Designing a minibinder for a bacterial Roadblock/LC7 domain-containing protein

The surface this binder covers, on a bacterial Roadblock/LC7 domain-containing protein, centres on a helix and the loop leading into it. Arginine and lysine sit there alongside tyrosine, histidine and methionine. The 67-residue binder meets it with its second and third helices.

Target sequence: MIFQTVLDEIVQRAEGVLGVVIMGMDGIAIGEHIVDPSCSIQTVGIEYATAIKSIQNAAGSLSAGDVHEVIINTTSNVILLRLITPEYFVALAMTPDGNHGKARYLLRMAMPQLVEEFR

Starting binder: LEALIRLAKSIVEKSGLSPEDKAEALRIILDIVEDLVEKGIGSEEEVAEVSNDVLYSIYLRRKRAAQ

In silico complex, binder last:
Amino acid sequence: MIFQTVLDEIVQRAEGVLGVVIMGMDGIAIGEHIVDPSCSIQTVGIEYATAIKSIQNAAGSLSAGDVHEVIINTTSNVILLRLITPEYFVALAMTPDGNHGKARYLLRMAMPQLVEEFR
Amino acid sequence: LEALIRLAKSIVEKSGLSPEDKAEALRIILDIVEDLVEKGIGSEEEVAEVSNDVLYSIYLRRKRAAQ
């Protein structure tokens, strides 16, 4: 399946990834790759889906257009969130030891394949 | 390819990072440059964008370590 293939490639090429998921704003995962078994990437996705919806609402209220990505840099990890459509996103969690610039690049490069699947 | 590699090296050299961090950054950036060229989308703008993202990630890691 294209979703799983894309996620597997990202995890293979990026160091420090704890997990990655493709998820709808309804909290239903349609693909995932867990690297660290202690990482509940689906729970991470569900929690941040709420945040993304709030950010989308704010962008709408401000007439700012579509939200493309959200990057959350915490003490413990970096969370990369990238919108595929207004209804679906990729969530990637990684340790600070990995290079999130490379992970961000890999996510951006994956978008044409993922977007095509939602046409 | 050679012009994009020179650009990447120039950006890393100007970064102000330690020699060890510059070496790490360059390894990552050159892997990305190869990927961009393979995909047929290598440009100076793209190389500059990804280089800055990689360098920024290393900068942030060092900032955390200094705290």
């Amino acid at each position: 399946m294209i979703f799983q293939t894309v996620l597997d490639e990202i995890v293979q090429r990026a160091e420090g990834v704890l997990g990655v998921v493709i998820m709808g704003m309804d909290g239903i995962a349609i693909g995932e790759h867990i690297v660290d078994p202690s990482c509940s990437i689906q729970t991470v996705g569900i929690e941040y889906a709420t945040a993304i919806k709030s950010i989308q609402n704010a962008a709408g209220s401000l007439s700012a257009g579509d939200v493309h990505e959200v990057i959350i840099n915490t003490t413990s990890n970096v969370i990369l969130l990238r919108l595929i459509t207004p209804e679906y996103f990729v969530a990637l969690a990684m340790t600070p030891d990995g290079n999130h610039g490379k992970a961000r690049y890999l996510l951006r490069m994956a978008m044409p394949q993922l977007v095509e699947e939602f046409r | 390819l050679e012009a994009l590699i020179r650009l990447a090296k120039s950006i890393v050299e100007k970064s102000g990072l330690s020699p060890e961090d510059k070496a790490e950054a360059l390894r990552i950036i050159l892997d990305i440059v190869e990927d961009l060229v393979e995909k047929g989308i290598g440009s100076e703008e793209e190389v500059a964008e990804v280089s800055n993202d990689v360098l920024y990630s290393i900068y942030l890691r060092r900032k955390r370590a200094a705290q």

All structures and binding effects described here are computed, and none is measured. Each round makes replacements in the baseline, the best binder so far.

Problem 1: How does binding change with phenylalanine in place of both Leu36 and Arg61?

Solution: Predicted binding erodes sharply. In the baseline, Leu36 rests on target Tyr105, while Arg61 lies against target Pro96 and hydrogen-bonds to the backbone of target Asp97. The variant has no reliable placement. Phenylalanine cannot supply that hydrogen bond, and either ring may fit poorly.

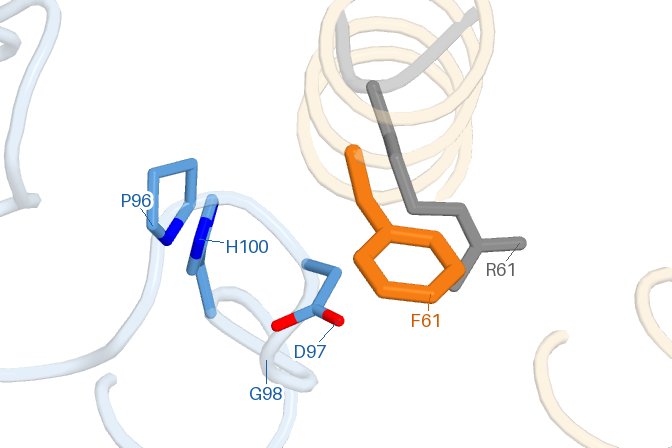
Phenylalanine in place of Arg61 near target Pro96, Asp97, Gly98 and His100, with the old side chain gray, the new one orange and the target blue. Each close-up shows one of several predicted models, with close polar atoms joined by dashes; some don't hold up in repeat predictions, and the text doesn't count them.

Problem 2: Is valine in place of Glu46, with threonine in place of Asp53, an upgrade or a downgrade?

Solution: A large predicted downgrade. The original acids on helix 3 form salt bridges with target Arg108 and Arg104, respectively. Neutral side chains cannot pair those charges, which may be why no convincing complex emerges.

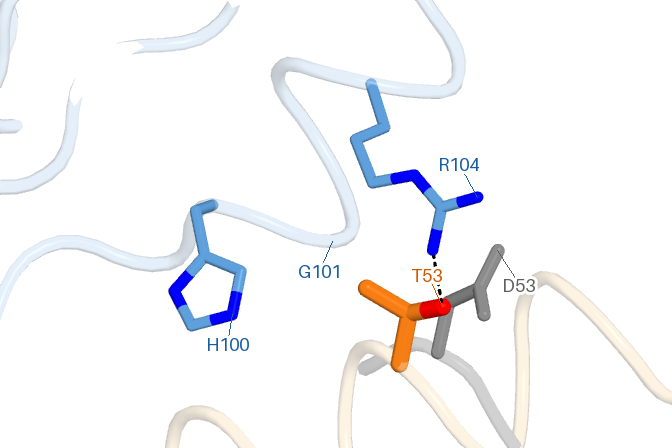
Threonine in place of Asp53 near target His100, Gly101 and Arg104.

Problem 3: With lysine in place of Ser57 and glycine in place of Arg61, is the binder stronger or weaker?

Solution: Much weaker, by prediction. Ser57 nestles against target Asn99 and His100, hydrogen-bonding to the latter. The variant's position is uncertain, but lysine may be too long here, while glycine gives up Arg61's reach to the target loop and may loosen the helix.

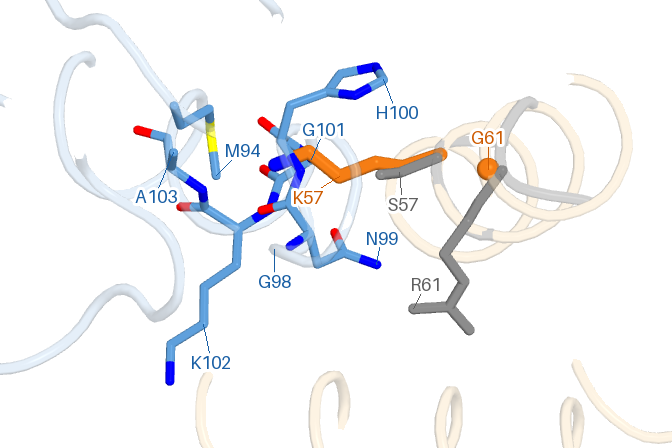
Lysine in place of Ser57 and glycine in place of Arg61, overlaid on the earlier pose near target Asn99, His100 and Gly101.

Problem 4: What do leucine in place of Ile41 and methionine in place of Glu49 do to binding?

Solution: They boost predicted binding, and both enter the baseline. In a binder loop, Ile41 sits against target Met109, which leucine only grazes. Position 49 brushes target Arg108 before and after. These contacts do not explain the gain.

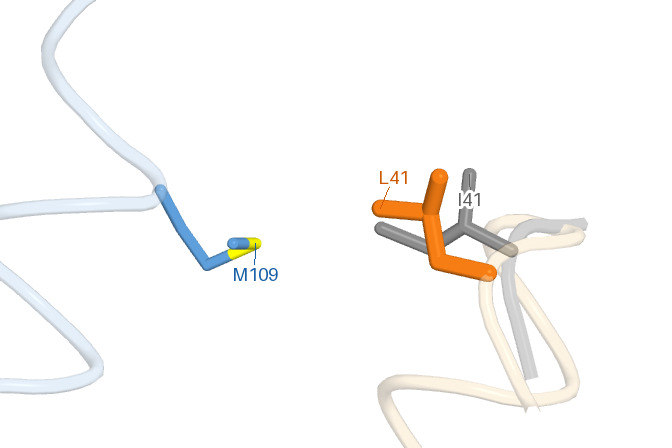
Leucine in place of Ile41 beside target Met109.

Problem 5: Does lysine in place of Ile28, with phenylalanine in place of Leu60, make an upgrade or a downgrade?

Solution: A steep computed downgrade. Ile28 on helix 2 lies against target Asn99 and Lys102, and Leu60 skims target Asn73 and His100. The variant cannot be placed with confidence. Repulsion between the new lysine and target Lys102 is one plausible cause.

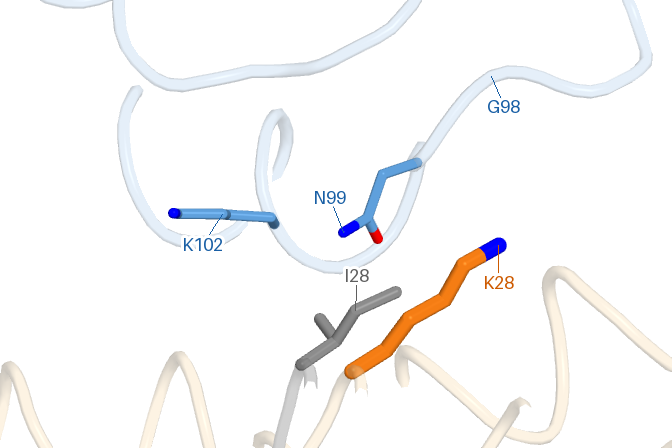
Lysine in place of Ile28 near target Gly98, Asn99 and Lys102.

Problem 6: Would methionine in place of Leu1 and alanine in place of Lys63 give a stronger or weaker binder?

Solution: Stronger, as modelled, and both carry forward. Neither position keeps steady contact with the target before or after, so the interface offers no explanation. Alanine's preference for helices might help steady helix 3.

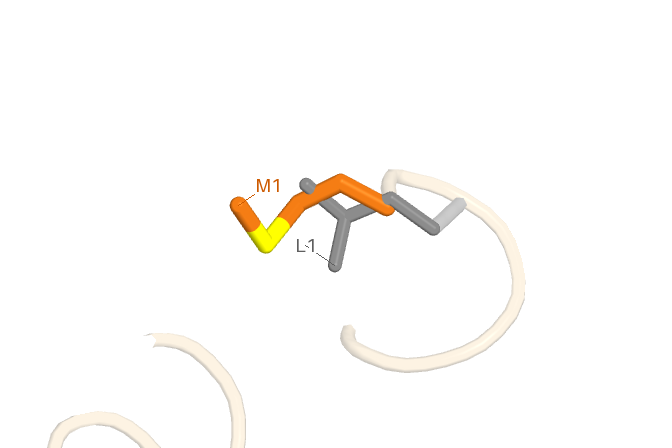
Methionine in place of Leu1, with no target residue near enough to draw.

Problem 7: How does tyrosine in place of both Val54 and Ser57 affect binding?

Solution: Expected binding falls heavily. Val54 sits against target Asn99, with a hydrogen bond involving the backbone, and Ser57 lies against the same stretch. Large rings probably crowd this close approach, and the variant finds no dependable arrangement.

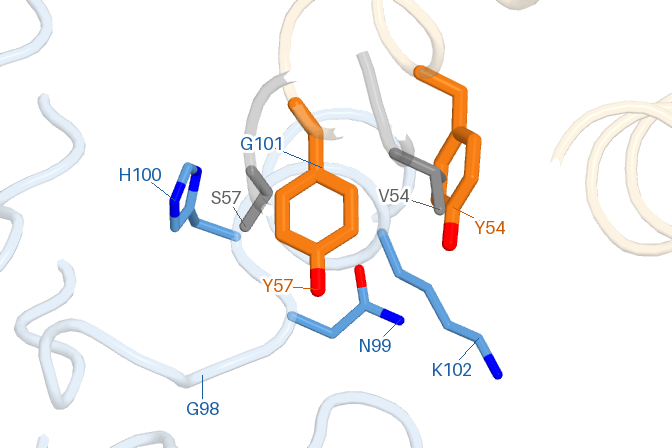
Tyrosine in place of Val54 and Ser57 near target Asn99, His100 and Lys102.

Problem 8: Is valine in place of both Ser57 and Ile58 a step up or down?

Solution: A long step down in predicted binding. Val57 still meets target Asn99 and His100 but lacks serine's hydrogen bonds, and position 58 grazes target Asn99 either way. Binder Arg64 also loses its hydrogen bond to the backbone of target Thr74. Valine branches close to the backbone and may disturb how the helix sits.

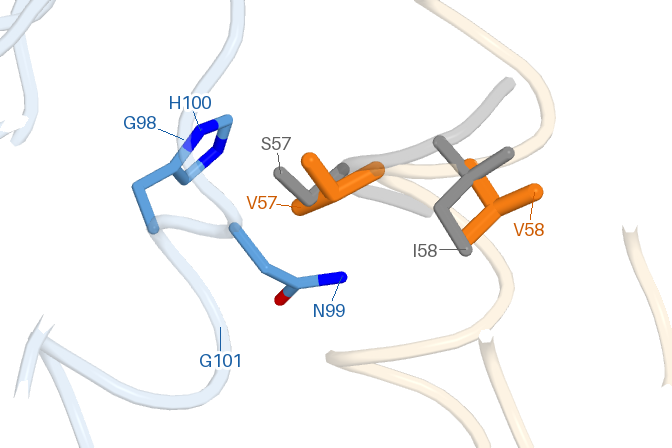
Valine in place of Ser57 and Ile58 near target Asn99 and His100.

Problem 9: With arginine in place of Glu46 and aspartate in place of Tyr56, is binding stronger or weaker?

Solution: Far weaker, as computed. The salt bridge to target Arg108 disappears, and Arg46 makes no lasting target contact, plausibly because like charges repel. Position 56 still only brushes target His100. Binder Leu60 gains contact with target Asn73, without rescuing the variant.

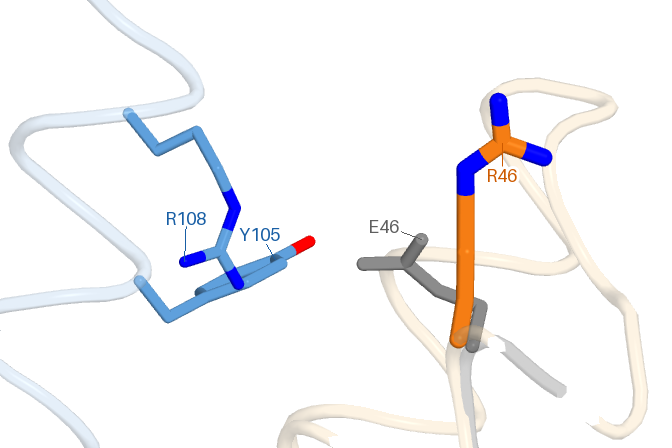
Arginine in place of Glu46 near target Tyr105 and Arg108.

Problem 10: What happens to binding with alanine in place of Ser57 and lysine in place of Tyr59?

Solution: Predicted binding improves, and this becomes the baseline. Ala57 stays against target Asn99 and His100 without serine's hydrogen bonds, and binder Tyr56 now settles onto that histidine. Position 59 has no steady target contact in either form. A small, helix-friendly residue at 57 may matter more than hydrogen bonding, though either replacement could be responsible.

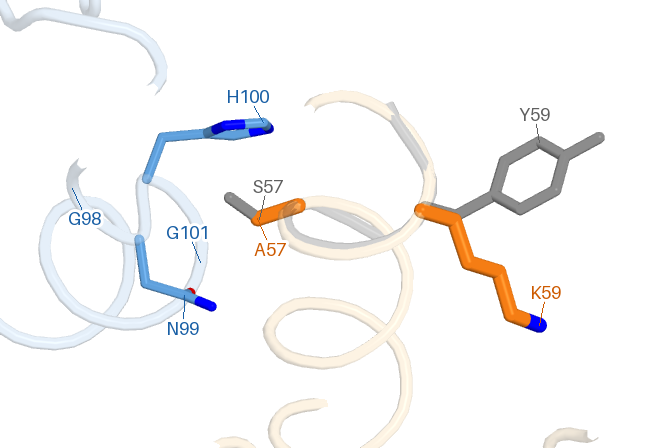
Alanine in place of Ser57 and lysine in place of Tyr59, with target Asn99 and His100.

Problem 11: Is glycine in place of Glu46, with phenylalanine in place of Arg61, an upgrade or a downgrade?

Solution: A severe predicted downgrade, with no trustworthy bound structure. The replacements remove the side chains that pair with target Arg108 and hydrogen-bond to the backbone of target Asp97. Helix 3 likely loses an anchor toward each end.

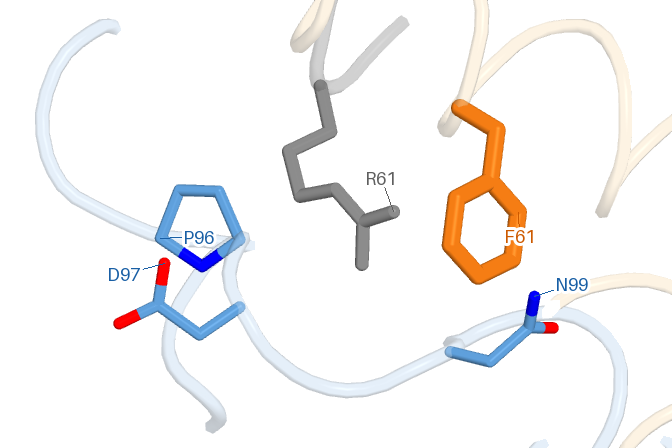
Phenylalanine in place of Arg61, overlaid on the earlier pose near target Pro96, Asp97 and Asn99.

Problem 12: Would phenylalanine in place of Asp53 and arginine in place of Leu60 strengthen or weaken binding?

Solution: They are predicted to weaken it greatly. Baseline Asp53 pairs with target Arg104, and Leu60 leans on target Asn73. The variant's placement is unresolved, but removing an acid and adding a base probably suits this positive surface poorly.

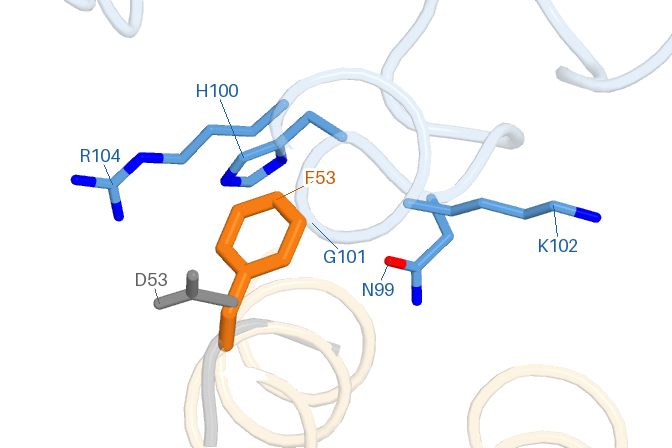
Phenylalanine in place of Asp53, overlaid on the earlier pose near target His100, Gly101 and Arg104.

Problem 13: How do glutamate in place of Asp35 and aspartate in place of Glu46 change binding?

Solution: They erode modelled binding. Glu35 preserves the salt bridge to target Arg13, along with the hydrogen bond and packing against target Tyr105. The shorter Asp46 hardly reaches target Arg108. Binder Asp31 also loses its bridge to target Lys102, although binder Lys39 is no longer close to the like-charged target Arg13. Reach appears to matter as well as charge.

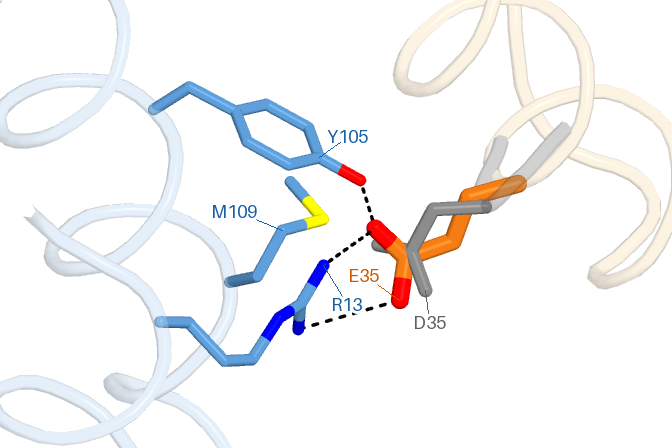
Glutamate in place of Asp35 near target Arg13, Tyr105 and Met109.

Problem 14: Is methionine in place of Val50, with histidine in place of Ala57, an upgrade or a downgrade?

Solution: A major computed downgrade. Val50 rests on target Tyr105, and Ala57 on target Asn99 and His100. Both replacements add bulk where the proteins already meet, which may explain why no clear binding geometry appears.

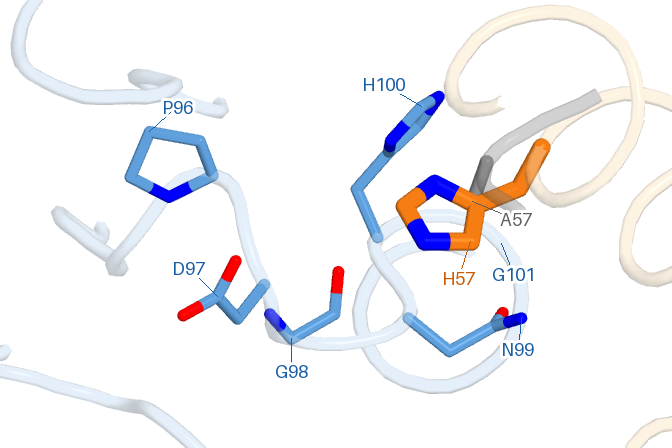
Histidine in place of Ala57 near target Gly98, Asn99 and His100.

Problem 15: With tryptophan in place of Leu41 and glutamine in place of Met49, is the binder stronger or weaker?

Solution: Weaker, by prediction. In the current baseline Leu41 sits against target Met109, and tryptophan does likewise. Gln49 loses methionine's faint touch on target Arg108. Such small contact changes leave the cause unclear.

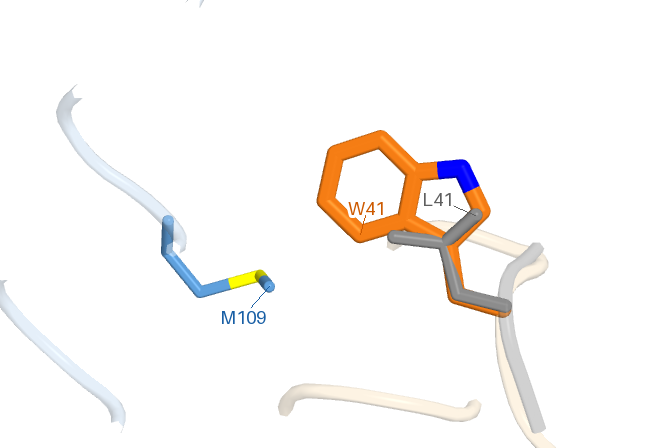
Tryptophan in place of Leu41 beside target Met109.

Problem 16: What does serine in place of both Leu41 and Ala57 do to binding?

Solution: It reduces predicted binding. Ser41 only skims target Met109, where leucine makes a hydrophobic contact. Ser57 restores the hydrogen bonds to target His100, and binder Asp53 gains contact with target Gly101. The lost packing at 41 may outweigh these gains, or alanine may simply suit 57 better.

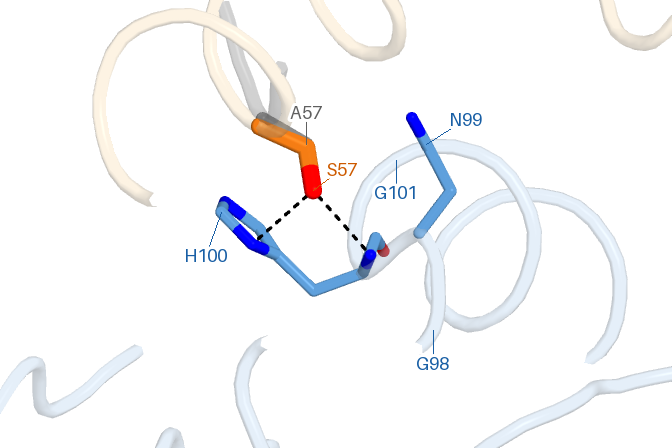
Serine in place of Ala57 near target Asn99, His100 and Gly101.

The best design is the baseline from round 10, predicted to be far better than the start. It carries Met1, Leu41, Met49, Ala57, Lys59 and Ala63, and its interface is modelled with confidence.

Final binder: MEALIRLAKSIVEKSGLSPEDKAEALRIILDIVEDLVEKGLGSEEEVAMVSNDVLYAIKLRRARAAQ

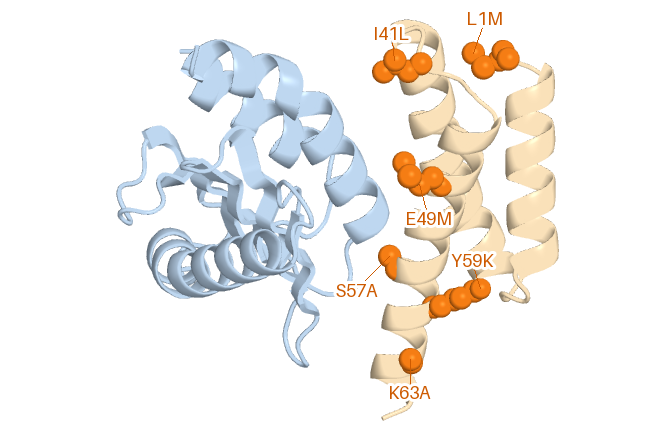
The final complex, with the target pale blue, the binder pale orange and side chains that differ from the start as orange spheres.

What does this target want? Every round pairs its replacements, so preferences at single positions are inferences. The predictions favor binder acids facing the target's positive charges: Asp31 by Arg13 and Lys102, Asp35 by Arg13, Glu46 by Arg108 and Asp53 by Arg104. They also favor moderately sized hydrophobic side chains, with binder Ile28, Ile32, Leu36 and Val50 covering the patch around target Lys102 and Tyr105, and binder Leu41 on target Met109.

Against target Asn99 and His100, the predictions favor keeping the binder compact, with valine at 54 and alanine at 57. Farther along, binder Arg61 and Arg64 supply hydrogen bonds to the backbone of target loops. The changes to avoid, on this evidence, are bulky or branched residues at 57, removing the acids at 46 and 53, shortening Glu46, giving up Arg61, and placing a positive charge beside target Lys102 or Arg108.